Editing a minibinder against a Panacea domain protein

A tryptophan, with the broadest ring system of any amino acid, sits among tyrosines and aliphatic side chains at one end of this binding site. The target is an antitoxin SocA-like Panacea domain-containing protein from Euryarchaeota, and the binder is a 67-residue, three-helix minibinder. All structures and binding outcomes here are computer predictions, not measurements.

Target sequence: MTNSNQINYDIKDVADWFLSKEPMTHKKLQKLCYYAVAWYYALSDDYLCSNCTFQSWVHGPVNPIIYEIYRDYEWCEITSSKLKPDFGKVEEFLEMIWDTYGHFTGTQLEILTHEEDPWKNARGNLGTFDHSEAVISFEDMRCYYKKVYHRGQND

Starting binder: LSELVKSYKTNKAFRKPTEEGKEIVKEKVKEQAEEYKNYLLDQIENGAEEIDKEALKTYLDMLKILQ

A model of the two together, with the target as the first chain:
């Protein structure tokens, strides 16, 4: 059965939510959307939104739909004229992601994703700069970010 | 999910970076910057007709982060 999040929200709504916070580069937007999708799946065992598959590109996780929307900005900041989508109770979760990652640059976030199992596992034995569109596994997201969560639960 | 989100500020996975956390991120950038540099130099040494512009931009961003 499709959950209500997949009916109510699309990856573009997630992107619009982050763009409502401040202008940002396409790279930063992609990584924030990735962390929202990955953490939501790890913490809830369910999807944040529809169309939320990420691929393991050289510069970190990329959603192809968001890529096609914003590719012409290149490394310029996307103008933030978006109204904040209504995520209801899910908004608290998105604020958590923003509080955690929103202060990083896109390049800092890229570097963080390079160190994490979901991106690395999807790359397999490829060289750092080898092109790939391999899909990042939701199971790998769940396993890795659950471990990060449990390590963070110190007394 | 609601219970986990309520407690996130006490979980190190979700805290805003401390000074220690900022230094860890800089260290990771420093390590990966060496890979980017070597990759770009290799392109030059092998006579590539086009330099990987996205890698170059990322490398320049890394240098700014490390300043």
């Amino acid at each position: 059965m499709t959950n209500s999040n997949q009916i109510n929200y699309d990856i573009k709504d997630v992107a619009d939510w982050f763009l409502s916070k401040e202008p940002m580069t396409h790279k930063k937007l992609q990584k924030l959307c990735y962390y929202a999708v990955a953490w939501y799946y790890a913490l809830s065992d369910d999807y944040l939104c529809s169309n939320c598959t990420f691929q393991s590109w050289v510069h970190g996780p990329v959603n192809p739909i968001i890529y096609e929307i914003y590719r012409d900005y290149e490394w310029c900041e996307i103008t933030s004229s978006k109204l904040k989508p209504d995520f209801g109770k899910v908004e608290e979760f998105l604020e958590m992601i923003w509080d955690t990652y929103g202060h990083f640059t896109g390049t800092q976030l890229e570097i963080l994703t390079h160190e994490e199992d979901p991106w690395k596992n999807a790359r397999g034995n490829l060289g750092t700069f080898d092109h790939s569109e391999a899909v990042i596994s939701f199971e790998d997201m769940r396993c890795y970010y659950k471990k990060v969560y449990h390590r963070g639960q110190n007394d | 999910l609601s219970e986990l989100v309520k407690s996130y500020k006490t979980n190190k996975a979700f805290r805003k970076p401390t000074e220690e956390g900022k230094e860890i991120v800089k260290e990771k950038v420093k390590e990966q910057a060496e890979e980017y540099k070597n990759y770009l130099l290799d392109q030059i040494e092998n006579g590539a007709e086009e330099i990987d512009k996205e890698a170059l931009k990322t490398y320049l961003d890394m240098l700014k982060i490390l300043q």

That tryptophan is the target's Trp39, and the start of the binder's second helix lies against it. The helix runs on past the target's Ile111 toward Phe129, while the first helix lies by Leu43 and Met96 and the third by Thr107 and Trp75. Each mutant carries one binder edit and is compared with the template, the best design up to that point.

1. What does Phe14→Tyr do, early in the second helix? The mutant ranks about the same. Phenylalanine packs against the target's Trp39, Leu43, Met96 and Tyr149, whereas tyrosine keeps only the backbone hydrogen bond to Thr100. Its hydroxyl may sit awkwardly among these nonpolar groups, but the binder's Tyr8 and Ala13 pick up contacts with Trp39 and Tyr149, which perhaps compensates. The template keeps phenylalanine.

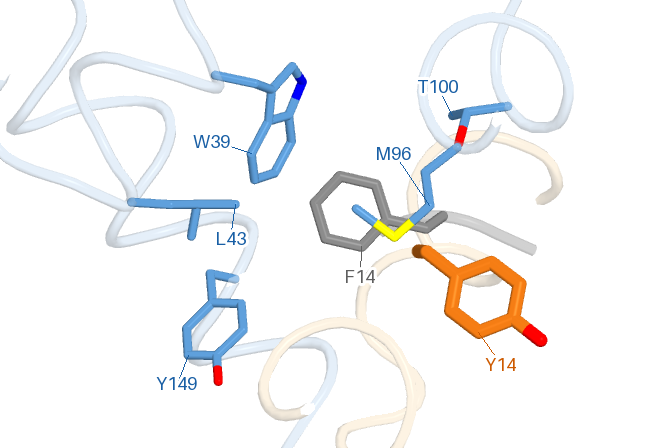
Phe14→Tyr beside the target's Trp39, Leu43, Met96, Thr100 and Tyr149, with the old side chain gray, the new one orange and target residues blue. The close-ups each come from a single predicted structure, whose polar contacts are dashed; the discussion ignores those that don't recur across predictions.

2. How does Asp61→Gln fare in the third helix? Predicted affinity holds steady. Both side chains lie against the target's Thr107 and hydrogen bond to it. A threonine hydroxyl can pair with an amide as well as a carboxylate, so the negative charge appears dispensable. Asp61 stays.

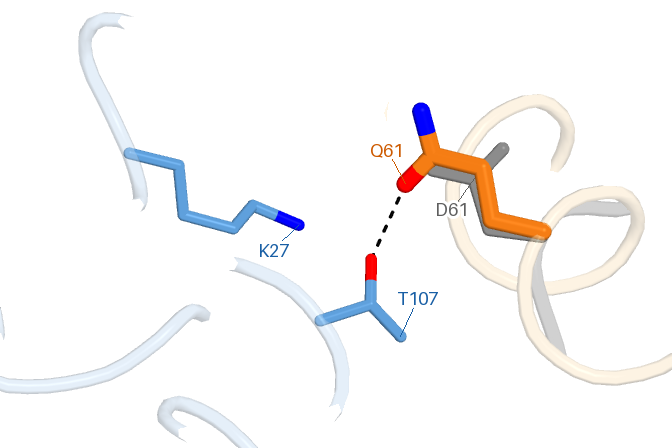
Asp61→Gln with the target's Lys27 and Thr107.

3. And Thr58→Lys, one turn earlier? The predicted effect is negative. Threonine hydrogen bonds to the target's Lys27; lysine instead reaches His59 and forms a salt bridge with Glu110. Meanwhile the binder's Gln32 loses its hydrogen bonds to His114 and the Ile111 backbone. The new charge pair apparently fails to repay what the longer side chain disturbs, and threonine is retained.

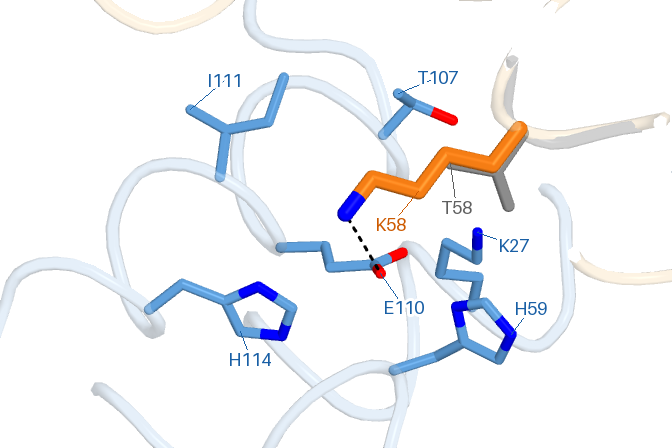
Thr58→Lys with the target's Lys27, His59, Glu110, Ile111 and His114.

4. What comes of Val29→Ile, midway along the second helix? The ranking is essentially unchanged. Either branched hydrocarbon packs on the target's Ile111, and the extra carbon finds no new partner. Far away, the binder's Tyr8 gains a hydrogen bond to the backbone of the target's Leu43, without evident benefit. Valine remains.

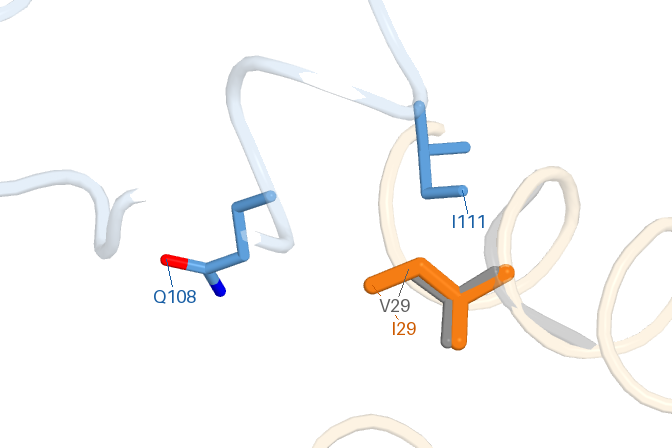
Val29→Ile with the target's Gln108 and Ile111.

5. What happens when Ile65→Gly removes a side chain near the binder's end? The mutant is predicted to bind about as well. Isoleucine's packing on the target's Thr107 and Gln108 disappears, while the target's Glu115 exchanges a hydrogen bond with the binder's Gln32 for a salt bridge with its Lys28. Either the lost packing matters little or the rearrangement offsets it. The edit is not adopted.

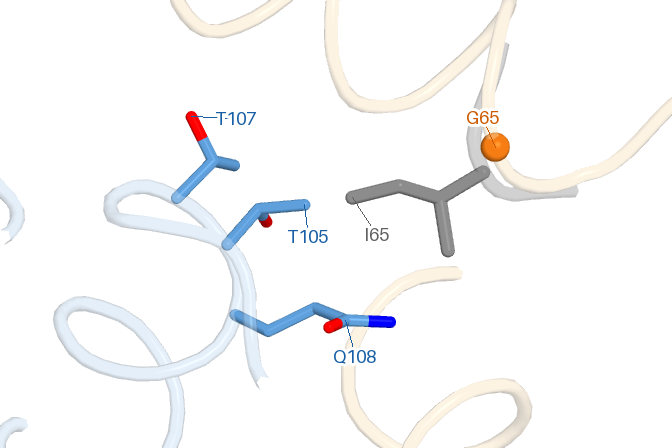
Ile65→Gly with the target's Thr105, Thr107 and Gln108.

6. What about Met62→Asn, on the same helix? Predicted affinity falls. Methionine rests on the target's Ile111, but the shorter, polar asparagine only grazes Ile111 and Thr107. An amide is probably a poor cover for an isoleucine. Distant contacts shift too, with the binder's Asn11 and Phe14 losing hydrogen bonds, so the cost may not be wholly local. Methionine stays.

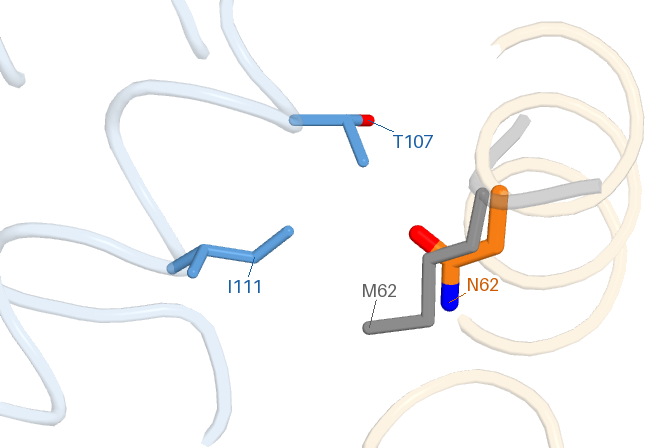
Met62→Asn with the target's Thr107 and Ile111.

7. How does a charge reversal, Glu54→Arg, play out in the third helix? Its predicted effect is neutral. Glutamate and arginine both lie against the target's His59, and neither makes a salt bridge. The contact seems to need only a long side chain, whatever its charge. The template keeps Glu54.

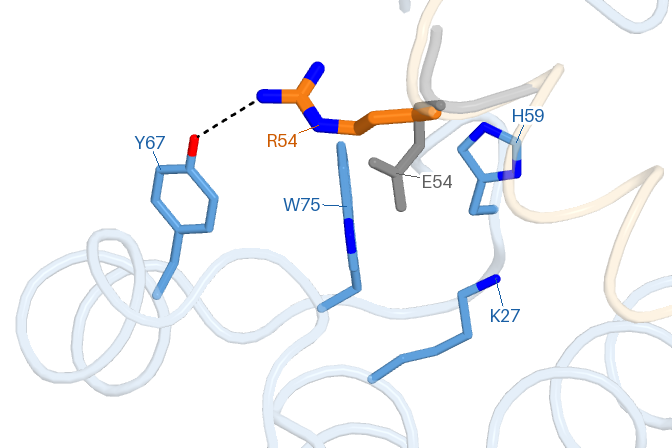
Glu54→Arg with the target's Lys27, His59, Tyr67 and Trp75.

8. Where does Gln32→Leu, in the second helix, leave the design? It ranks worse. Glutamine packs on the target's Ile111 and His114 and hydrogen bonds to His114, Glu115 and the Ile111 backbone. Leucine's side chain can neither donate nor accept such bonds, and it scarcely reaches Ile111. New contacts from the binder's Ile24 and Lys28 to the target's Glu115 do not appear to replace that network, and Gln32 is kept.

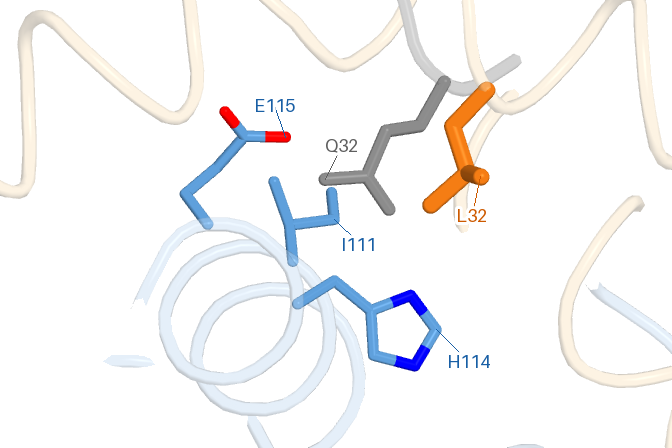
Gln32→Leu with the target's Ile111, His114 and Glu115.

9. What follows from Leu1→Met, at the binder's amino terminus? The mutant is predicted to bind better. Leucine merely brushes the target's Tyr40, whereas methionine settles against both Tyr40 and Lys89. Its longer, unbranched chain plausibly has the reach and flexibility to meet the aromatic ring. This mutant becomes the template.

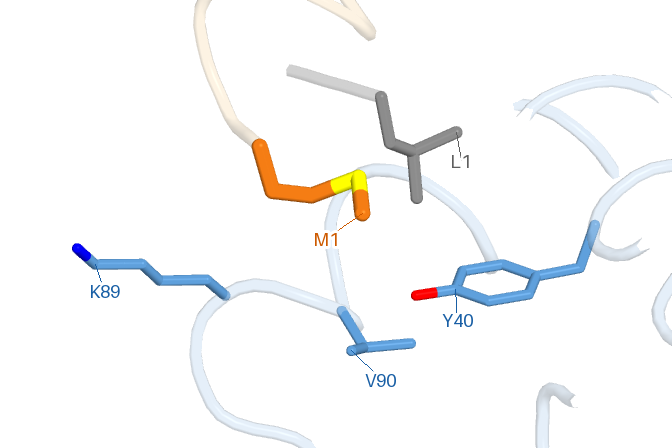
Leu1→Met with the target's Tyr40, Lys89 and Val90, the old binder overlaid on the new pose.

10. What does Thr18→Lys bring to the second helix? Predicted affinity rises. Threonine has no stable contact with the target, but lysine extends to Asp99, lies along it and forms a salt bridge, the likely source of the gain. The amino-terminal segment also adjusts, with the binder's Met1 leaving the target's Lys89 and gaining Leu43 and Ser44. The template now carries both Met1 and Lys18.

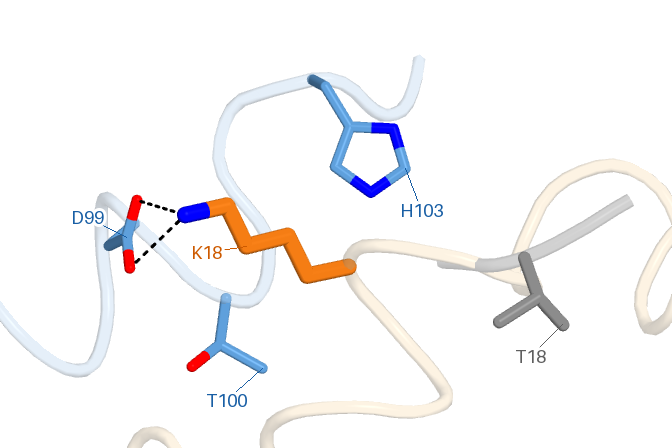
Thr18→Lys with the target's Asp99, Thr100 and His103, the old binder overlaid on the new pose.

11. What is the result of dropping a hydroxyl in the first helix, with Tyr8→Phe? The mutant ranks level with the template. Tyrosine packs on the target's Met96 and Asp99 and hydrogen bonds to the latter. Phenylalanine keeps Met96 and takes up Leu43 and Tyr149, while the binder's Met1 and Leu4 come off Leu43. This looks like an even trade of polar for nonpolar contact, and tyrosine stays.

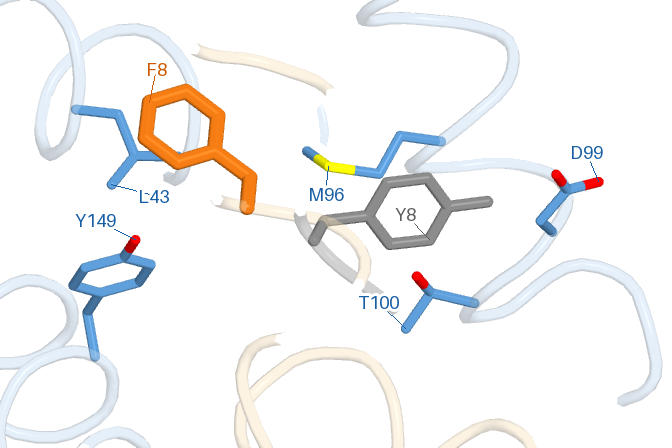
Tyr8→Phe with the target's Leu43, Met96, Asp99, Thr100 and Tyr149.

12. How does the loop between the first two helices respond to Asn11→Thr? The design is predicted to bind worse. Asparagine hydrogen bonds to the backbone of the target's Tyr149 and lies against Tyr149 and Gly152. Threonine makes no lasting contact, and the binder's Tyr8 also lets go of the target's Asp99. Though polar, threonine is shorter and branches early, so it probably cannot reach where the amide does. Asn11 remains.

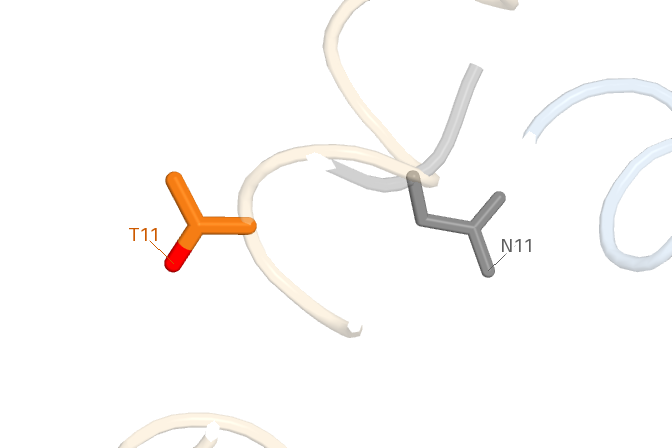
Asn11→Thr with the old binder overlaid on the new pose and no target residue near enough to draw.

13. What does a larger ring, Tyr36→Trp, do late in the second helix? Predicted affinity is much the same. Tryptophan keeps tyrosine's packing on the target's His59 and Phe129 and adds His114, but gives up the hydrogen bonds to His59 and Glu110. The binder's Gln32 loses contacts with Ile111 and His114, while its Glu35 gains Thr128 and Phe129. Gains and losses seem to cancel, so Tyr36 is retained.

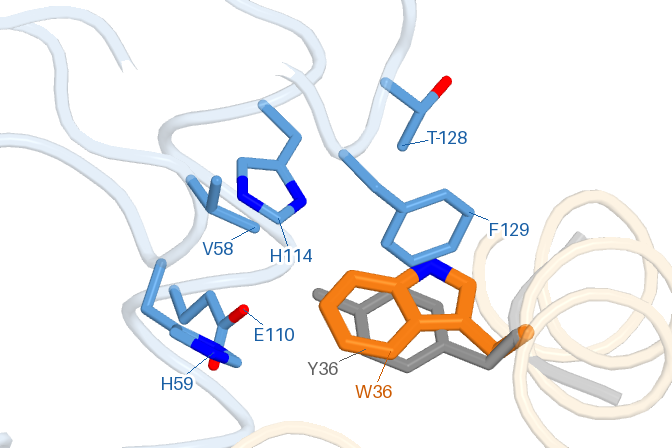
Tyr36→Trp with the target's His59, Glu110, His114, Thr128 and Phe129.

14. What about Lys28→Asn, two turns back? The predicted effect is negative. Both residues pack on the target's Glu115, so the local contacts do not explain the result. Removing a positive charge beside a glutamate may contribute, as may asparagine's weaker preference for helices, and the binder's distant Tyr8 and Asn11 both lose hydrogen bonds to the target. Lysine stays.

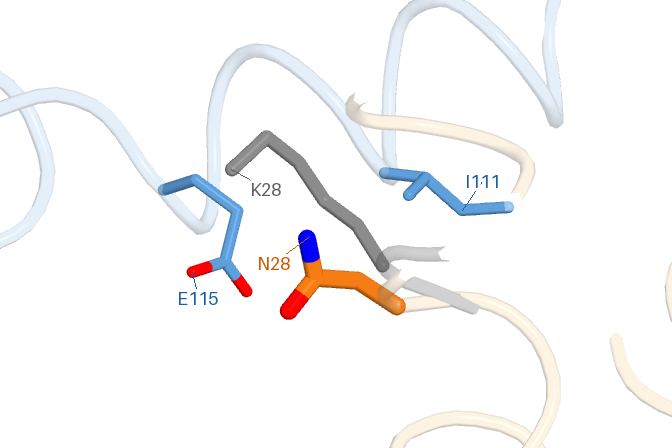
Lys28→Asn with the target's Ile111 and Glu115.

15. Back at position 14, how does Phe14→His compare? It ranks far worse. In this template phenylalanine packs on the target's Trp39, Met96, Thr100 and Tyr149, while histidine offers only a hydrogen bond to Thr100. Tyrosine also lost the packing, on an earlier template, yet held its rank, so lost contacts cannot be the whole explanation. The smaller, more polar imidazole may be harder to accommodate here than either six-membered ring. Phe14 is kept.

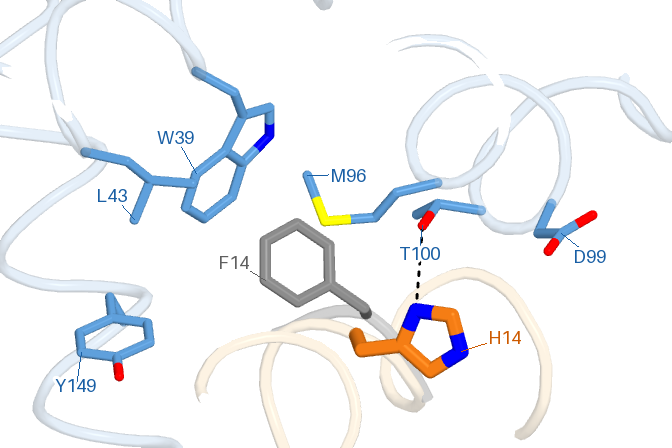
Phe14→His with the target's Trp39, Leu43, Met96, Thr100 and Tyr149.

16. What does swapping isomers, Leu4→Ile, do in the first helix? The predicted effect is negligible. Both side chains pack on the target's Leu43 and Tyr149, suggesting that this patch accepts a hydrocarbon of this size wherever it branches. The template keeps leucine.

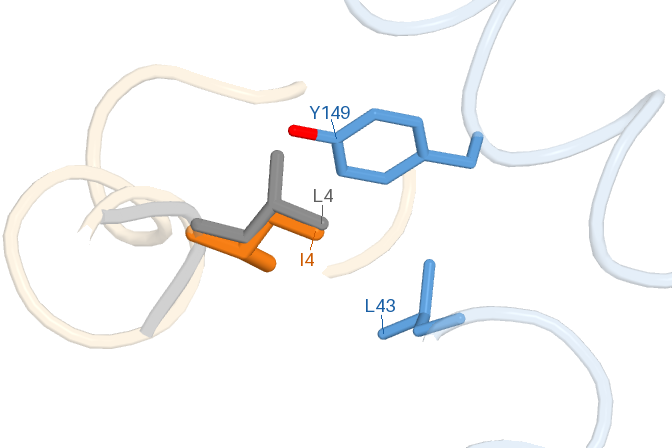
Leu4→Ile with the target's Leu43 and Tyr149.

17. How does Lys53→Met work out in the third helix? The ranking hardly moves. Lysine lies against the target's Trp75, and methionine does not hold that contact, although the binder's Thr58 gains one with the target's His59. The Lys53 contact may be peripheral, perhaps because the binder's Lys57 also covers Trp75. Lysine remains.

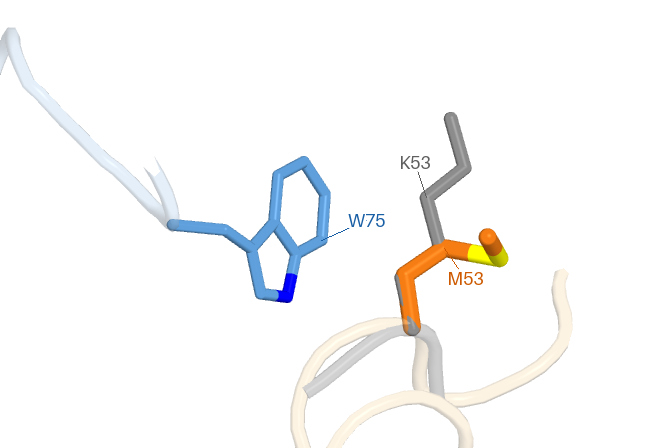
Lys53→Met with the target's Trp75.

18. And what does Lys18→Arg change in the second helix? The mutant is predicted to bind about equally well. Arginine reproduces both the packing and the salt bridge with the target's Asp99. Set beside threonine, the two suggest that length and positive charge count here more than the particular charged group. Lys18 stays.

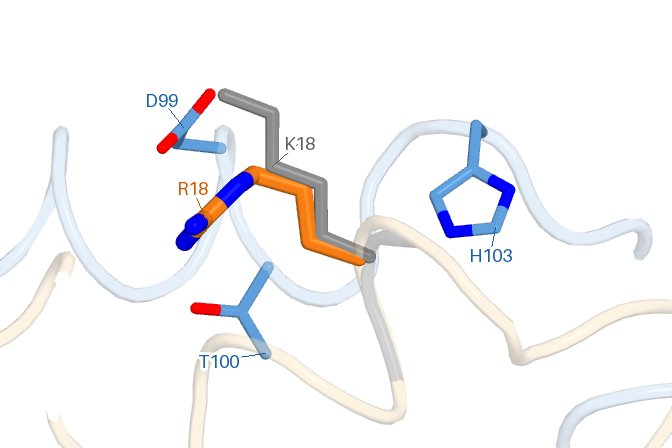
Lys18→Arg with the target's Asp99, Thr100 and His103.

The best design overall is the mutant from the tenth trial, which combines Leu1→Met and Thr18→Lys. It ranks far better than the starting binder, and its interface is predicted with confidence.

Final binder: MSELVKSYKTNKAFRKPKEEGKEIVKEKVKEQAEEYKNYLLDQIENGAEEIDKEALKTYLDMLKILQ

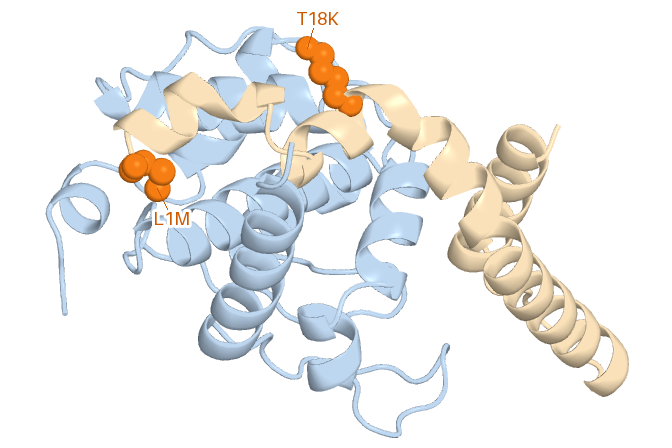
The whole final complex, with the target pale blue, the binder pale orange and the side chains that differ from the start as orange spheres.

What, then, does this target want from a binder? The predictions favor a six-membered aromatic ring at binder position 14, by the target's Trp39, Met96 and Tyr149, and methionine at positions 1 and 62, against Tyr40 and Ile111. They favor a long, positive side chain at 18 for the target's Asp99. They also favor particular hydrogen bonds, from the binder's Asn11 to the Tyr149 backbone, from Gln32 to Ile111, His114 and Glu115, and from Thr58 to Lys27. Lysine is preferred at 28, though the reason is less clear.

Binder positions 4, 8, 29, 36, 53, 54, 61 and 65 tolerate the one alternative tried at each. The predictions weigh most heavily against histidine at 14, and also against threonine at 11, leucine at 32, asparagine at 28 or 62, and lysine at 58, where a new salt bridge comes at the expense of existing hydrogen bonds.